The target was the GIY-YIG domain of UvrABC system protein C, a DNA repair nuclease, from Prochlorococcus marinus. The site combined a helical face with neighbouring strands and loops, and the binder was an antibody Fv.

Target sequence: KSSGCYLFKDIDNNLLYIGKSKKLRSRVSSYFNNYSDLTPRLSLMVRQITEIEIIVTDSEYEALNLESNLIKTNKPYFNI

Starting Fv: VH: QITLKESGPTLVKPTQTLTLTCTVSGFSLTSYSVHWIRQPPGKALEWLGVISSKGKTLYNAAFMSRLTITKDNSKNQVVLTMNNMDPVDTATYYCARLFSGTRTLAYWGQGTLVTVSS VL: DIQMTQSPSSLSASVGDRVTITCKASQDISKQLAWYQQKPGKAPKLLIYDASKLQTGVPDRFSGSGYGTDFTFTISSLQPEDIATYFCQQHVLRPWTFGQGTKLEIK

Backbone model:
């Protein structure tokens, strides 16, 4: 499992959410396994996902920086 | 200038298959999805489905057993096929595209009325 | 599917009046609601997105508000060219669903 960022997209290629993790597969899977732990807003987001893009980084530090830059640049609908 | 235009038959007999073509201009089908929506006379709009820039489709479950959306990127055409037409399917059919950044349907074709009757 | 319920179904008002139309979603849609204007024989025109944001080129007499399940559309001073049917639409979950519309007429 690698460090990096994950991007949730809908069928229209709109960015829904951007996050980071040091264990990408585990983090992404948790959104789909733990519905009761999601806020109503995030639950609405998960139900729209049709594509997941992964960007692998060499370190957690790079993942943090990449996430910050991607969120600032793209302003995904579900990121605060 | 972004345009979409629906074309096809205006009269279809019950049980026949409807085929409508949406011809687009001012944008590439490899970059944008196209949606199909219909409006029965005097009634609310109904979302039918979408074909993505990558060719993936998603259909309204109420229609998915008889609905197919395809496209030809080089011809700038998106095709709606709906089997087993019934008089309740009489409606104006629209193709439409999202406005970037809004996730809402901002570019609509003029629509084409399809009447399903004997 | 998310049901969108609009009220009133029709409305008559005078030029210069403030007009208010409401839309209720059967479940929480956050702010993911749009308002459209449709004139006879024409395709819908997007006026407002994300509940309250005005689409480019739309006069500022049109406005929207709301969050969650209850939404309001307002025309602050009705003009003759505003005769149309107005629809809400949720854009959170497929299938996207629309209100039945409010037909607005001038007295």
């Amino acid at each position: 499992k690698s460090s990096g960022c994950y991007l949730f997209k809908d069928i229209d290629n709109n960015l829904l959410y951007i996050g980071k993790s040091k264990k990408l597969r585990s983090r992404v899977s948790s959104y789909f396994n733990n519905y009761s732990d999601l806020t109503p807003r995030l639950s609405l987001m998960v139900r729209q996902i049709t594509e997941i893009e992964i960007i692998v980084t060499d370190s957690e530090y790079e993942a943090l920086n990449l996430e910050s830059n991607l969120i600032k640049t793209n302003k995904p609908y579900f990121n605060i | 200038q972004i345009t979409l235009k629906e074309s096809g038959p205006t009269l279809v007999k019950p049980t026949q298959t409807l085929t409508l073509t949406c011809t687009v201009s001012g944008f590439s089908l490899t970059s944008y999805s196209v949606h199909w929506i219909r409006q029965p006379p005097g009634k609310a709009l109904e979302w039918l489905g979408v074909i993505s820039s990558k060719g993936k489709t998603l259909y309204n479950a109420a229609f998915m057993s008889r609905l197919t959306i395809t496209k030809d990127n080089s011809k700038n055409q998106v095709v709606l096929t709906m089997n087993n037409m019934d008089p309740v399917d009489t409606a104006t059919y629209y193709c439409a595209r999202l406005f970037s950044g809004t996730r809402t349907l901002a570019y609509w074709g003029q629509g084409t009325l399809v009447t399903v009757s004997s | 599917d998310i049901q969108m319920t609009q009220s009133p179904s029709s409305l008559s008002a005078s030029v210069g009046d403030r007009v208010t139309i409401t839309c209720k979603a059967s479940q929480d849609i956050s702010k993911q609601l749009a308002w459209y204007q449709q004139k006879p024989g024409k395709a819908p025109k997007l006026l407002i997105y994300d509940a309250s944001k005005l689409q480019t080129g739309v006069p500022d007499r049109f406005s929207g508000s709301g969050y969650g399940t209850d939404f309001t559309f307002t025309i602050s001073s009705l003009q003759p060219e505003d005769i149309a049917t107005y629809f809400c639409q949720q854009h959170v979950l497929r299938p996207w669903t629309f209100g039945q519309g409010t037909k607005l007429e001038i007295k």

All structures and changes in binding described here came from prediction, and none was measured experimentally. Heavy and light chain residues carry the prefixes H: and L:, target residues carry none, and numbering is sequential along each chain. In the starting model, the heavy chain gathered around I11 and D12, while the light chain met the helix bearing L44 and the loop bearing Y77.

The first mutant, H:K54D, reversed the charge of a CDR-H2 lysine that formed a salt bridge with E51. Predicted binding was essentially unchanged, and the lysine was kept. The aspartate sat near the like-charged E51, so the original pairing probably contributed little.

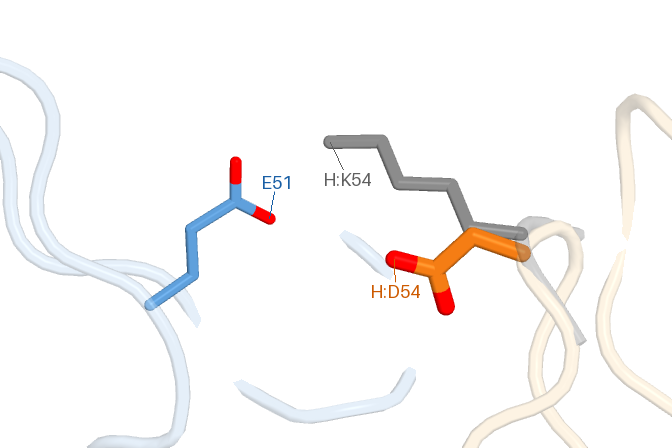
H:K54D beside E51, with the old side chain gray, the new one orange and the target residue blue. Only one of the repeated predictions is pictured each time, with dashes for its possible hydrogen bonds; the text follows the consensus of the predictions, so the two can differ.

H:V50K replaced a CDR-H2 valine that rested against I11. It was predicted to destabilize the complex greatly and was discarded. The Fv could no longer be placed reliably, perhaps because a long, charged side chain did not suit this nonpolar contact.

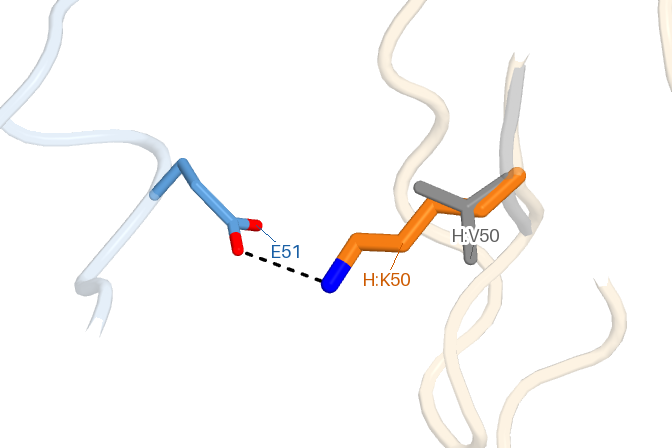
H:V50K with E51, the old binder laid onto the new pose.

In CDR-L3, L:R94L removed an arginine paired with D12. The result was a predicted loss, so the arginine stayed. Leucine only grazed I11, and H:R103 left N14 and Y77; new contacts elsewhere apparently could not make up for these changes and the missing salt bridge.

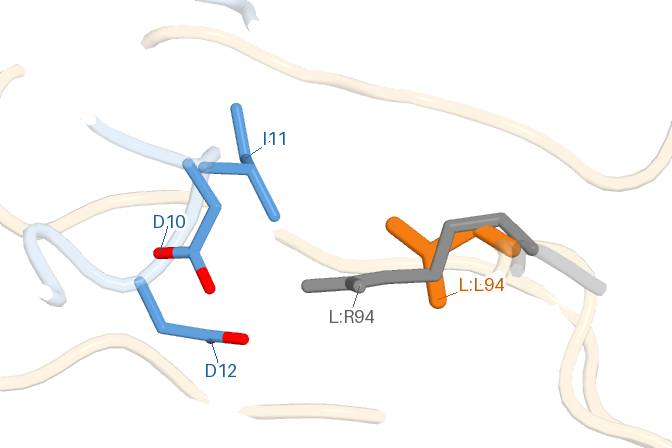
L:R94L with D10, I11 and D12.

The next mutant combined H:V50Y, H:K54N and L:S30Y, at positions that had respectively touched I11, paired with E51 and brushed L44. The calculation strongly disfavored it, and it was dropped. No dependable pose emerged. Crowding of I11 by tyrosine was one possible cause, but no mutation could be blamed individually.

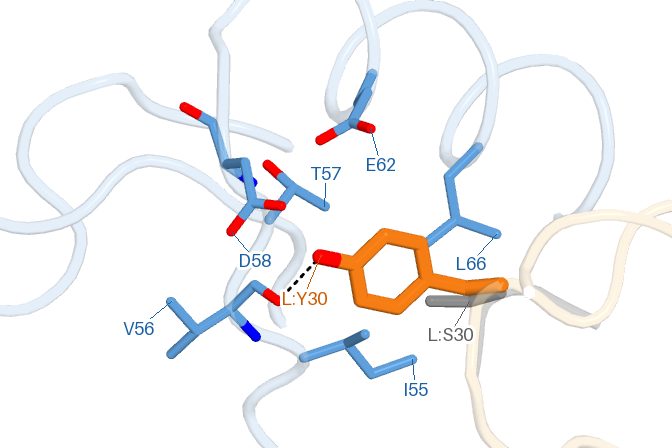
L:S30Y with I55 to D58, E62 and L66, the old binder laid onto the new pose.

L:L93W enlarged a CDR-L3 leucine lying against L44 and R47. It was expected neither to help nor to hurt, and was not adopted. Tryptophan met the same residues, with contacts traded elsewhere, suggesting that extra bulk offered nothing here.

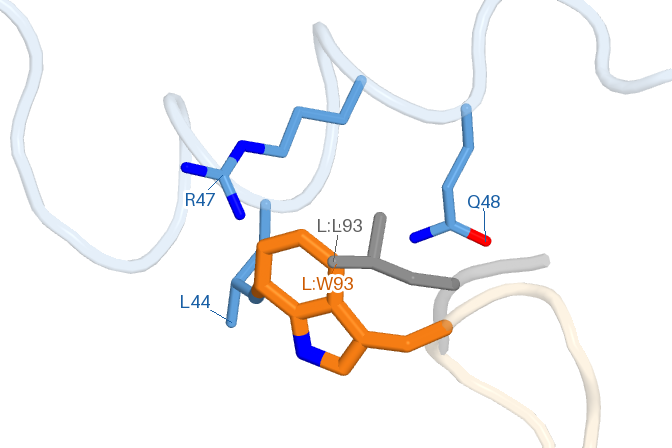
L:L93W with L44, R47 and Q48.

In CDR-L1, L:Q32F replaced a glutamine that leaned on Y77. This mutation was predicted to stabilize the complex and was carried forward. Phenylalanine lay against F78, and H:R103 gained a backbone hydrogen bond to Y77. A nonpolar ring plausibly suited this aromatic loop better than an amide had.

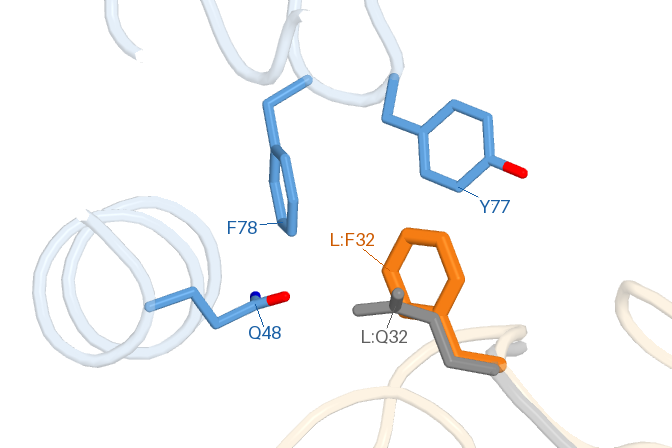
L:Q32F with Q48, Y77 and F78.

On that background, L:V92Q altered a CDR-L3 valine that touched L44 and made a backbone hydrogen bond to Q48. The calculation showed no clear preference, and valine remained. The backbone bond survived, while the loss of contacts with L44 and F78, among others, may have been offset by new polar ones with D10 and N14.

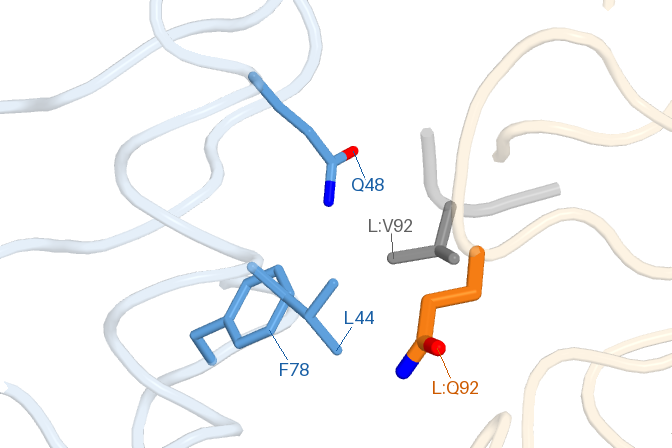
L:V92Q with L44, Q48 and F78.

L:S30D placed an acid in CDR-L1, where serine had scarcely reached R41 and L44. It gave a predicted gain and joined L:Q32F in the best design so far. The aspartate formed a salt bridge with R41, which likely outweighed the loss of the backbone bond between H:R103 and Y77.

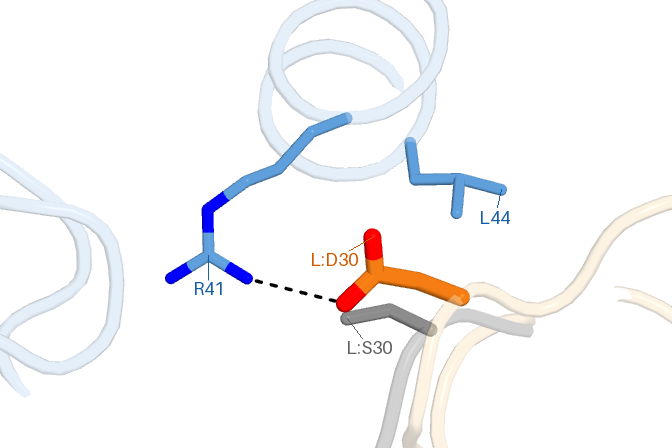
L:S30D with R41 and L44.

L:L93G removed the side chain that covered L44 and R47. The predicted effect was neutral, leaving the best design so far unchanged. Glycine barely reached L44, but H:T102 gained a backbone hydrogen bond to N14 and L:H91 engaged Y77, possibly in compensation.

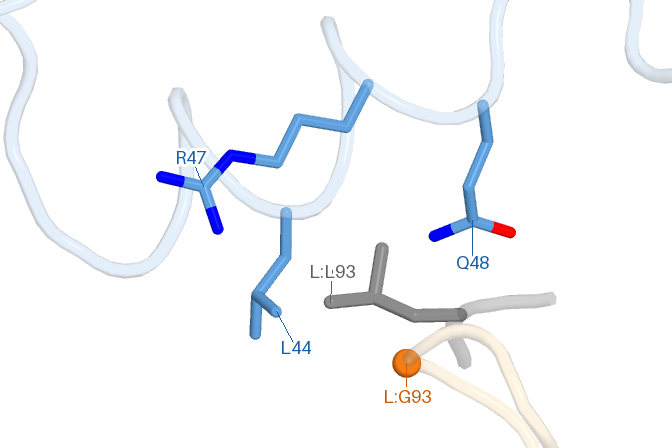
L:L93G with L44, R47 and Q48.

L:V92I lengthened the valine beside L44 and Q48 by one carbon. Predicted stability stayed about level, and the mutation was set aside. Isoleucine kept the backbone bond but met F78 instead of L44, while L:F32 lost F78, so contacts seemed merely to have been exchanged.

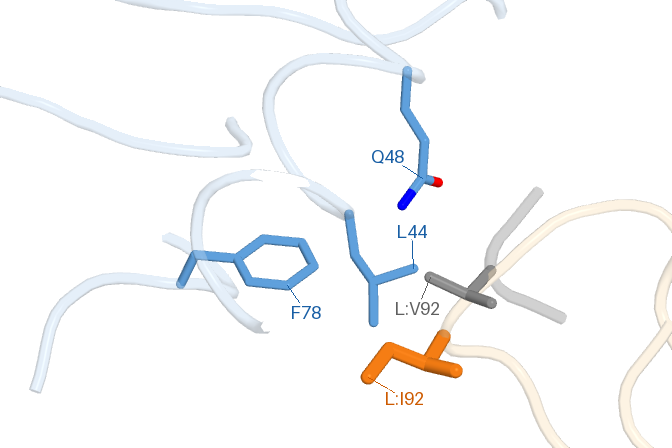
L:V92I with L44, Q48 and F78.

L:Q27F, L:V92L and L:L93G were then made together. The CDR-L1 glutamine had only skimmed R47, the valine had met L44 and Q48, and the leucine had lain on L44 and R47. The combination was favored by the calculation and became the best design so far. L:F27 covered P40 and L44, and L:L92 spanned L44 and F78 while keeping the backbone bond to Q48. L:G93 made only glancing contact, and the heavy chain added contacts with T50, N14 and Y77. Fuller burial of the nonpolar patch was a likely reason, although no single mutation could be credited.

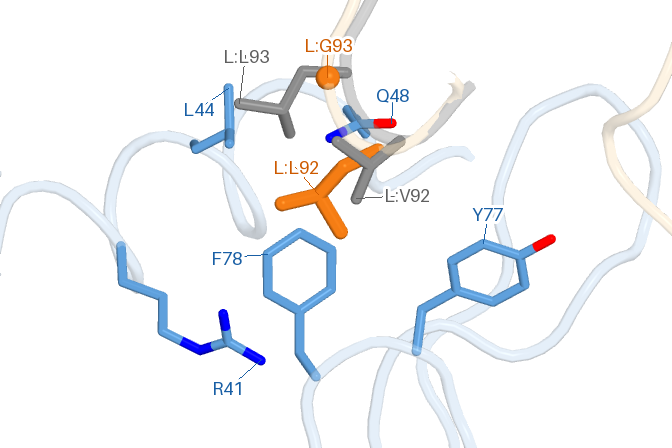
L:V92L and L:L93G with R41, L44, Q48, Y77 and F78, the old binder laid onto the new pose.

In CDR-H3, H:L98Y, H:T102S and H:R103S replaced a leucine against D12, a threonine with a backbone bond to N14, and an arginine that by now paired with D10 and contacted N14, Q48 and Y77. Together they were expected to hurt and were not retained. Tyrosine added hydrogen bonds to N14 and Y77, but H:S102 had no stable partner and H:S103 reached only Y77. Losing the arginine's network may have dominated.

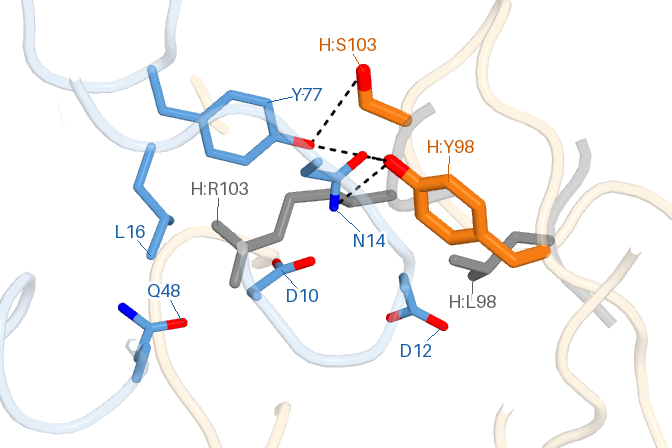
H:R103S and H:L98Y with D10, D12, N14, Q48 and Y77.

Another mutant joined H:S52Y, at a serine against I11, with H:R103K, at the same arginine, and L:W96K, at a tryptophan just touching D12. A large predicted loss ruled it out. With no trustworthy pose, contacts could not explain the result.

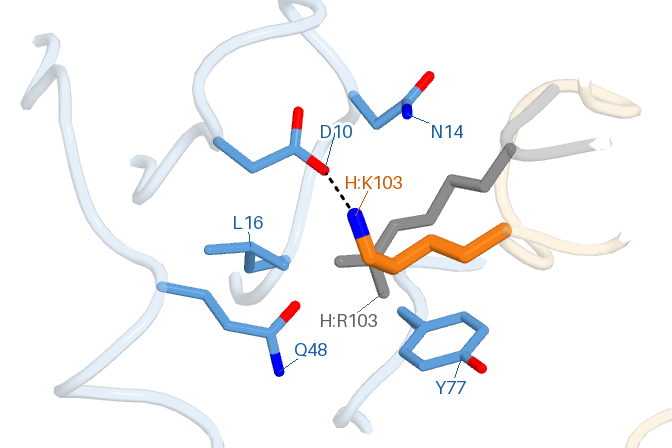
H:R103K with D10, N14, L16, Q48 and Y77.

L:G93Q restored a side chain where glycine had brushed L44 and Q48. It was predicted to destabilize the complex, and glycine was kept. Glutamine settled on L44, but heavy chain contacts rearranged, with H:K56 leaving T50 and H:R103 leaving N14. Since leucine and tryptophan had been tolerated earlier, polarity or the altered neighbours seemed likelier causes than size alone.

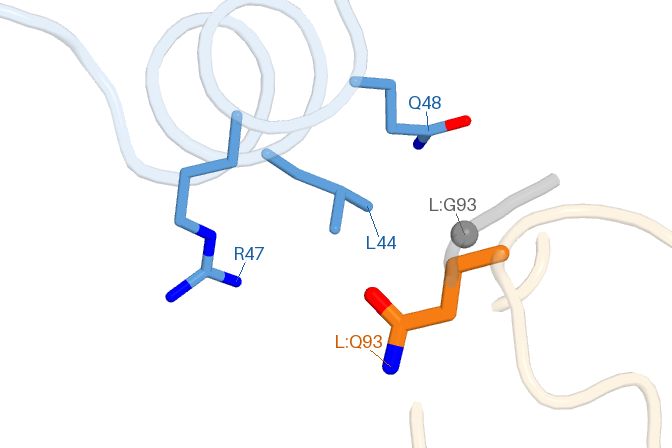
L:G93Q with L44, R47 and Q48.

H:R103I, L:F32M and L:W96H changed the arginine paired with D10, the phenylalanine now resting on Y77, and the tryptophan near D12. The calculation heavily disfavored this mutant. Isoleucine still touched N14 and Y77 but made none of the arginine's polar bonds, methionine stayed on Y77, and histidine found no lasting contact. The lost bonds offered one explanation, though the mutations were not tested separately.

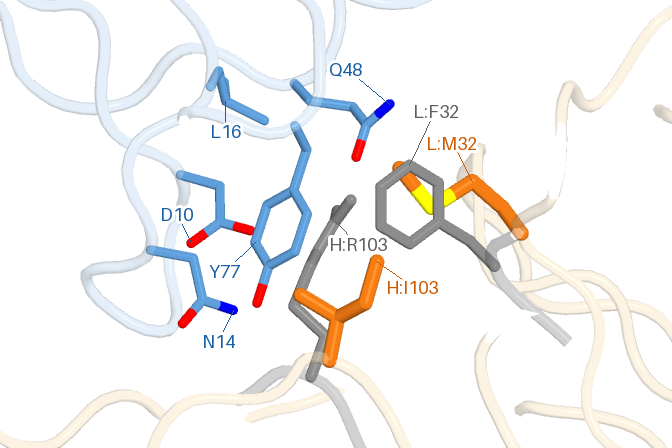
H:R103I and L:F32M with D10, N14, Q48 and Y77.

The best design overall therefore carried L:Q27F, L:S30D, L:Q32F, L:V92L and L:L93G. It represented a large predicted gain over the start, with an interface modelled at moderate confidence.

Final Fv: VH: QITLKESGPTLVKPTQTLTLTCTVSGFSLTSYSVHWIRQPPGKALEWLGVISSKGKTLYNAAFMSRLTITKDNSKNQVVLTMNNMDPVDTATYYCARLFSGTRTLAYWGQGTLVTVSS VL: DIQMTQSPSSLSASVGDRVTITCKASFDIDKFLAWYQQKPGKAPKLLIYDASKLQTGVPDRFSGSGYGTDFTFTISSLQPEDIATYFCQQHLGRPWTFGQGTKLEIK

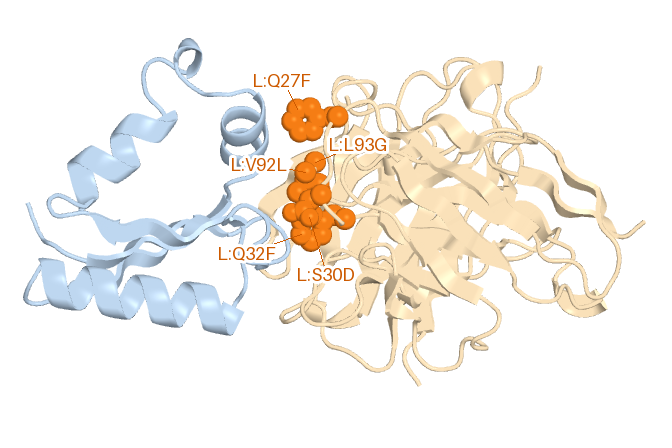
The final complex, with the target pale blue, the binder pale orange and side chains that differ from the start as orange spheres.

Taken together, the predictions favored polar partners for the target's acidic loop: H:S33 and H:H35 hydrogen bonded to D12, L:R94 paired with D10 and D12, and H:R103 paired with D10. Beside them, H:V50, H:S52 and H:L58 gave I11 an uncharged surface. On the light chain, the predictions favored an acid at L:30 facing R41, an aromatic ring at L:32 beside Y77 and F78 and, as a set, nonpolar side chains at L:27 and L:92 around L44 with glycine at L:93. Charge at H:54 mattered little. The changes to avoid, by the same calculations, were lysine at H:50, leucine at L:94, glutamine at L:93 in the final setting, and the combinations that enlarged H:V50 or replaced H:R103 and L:W96.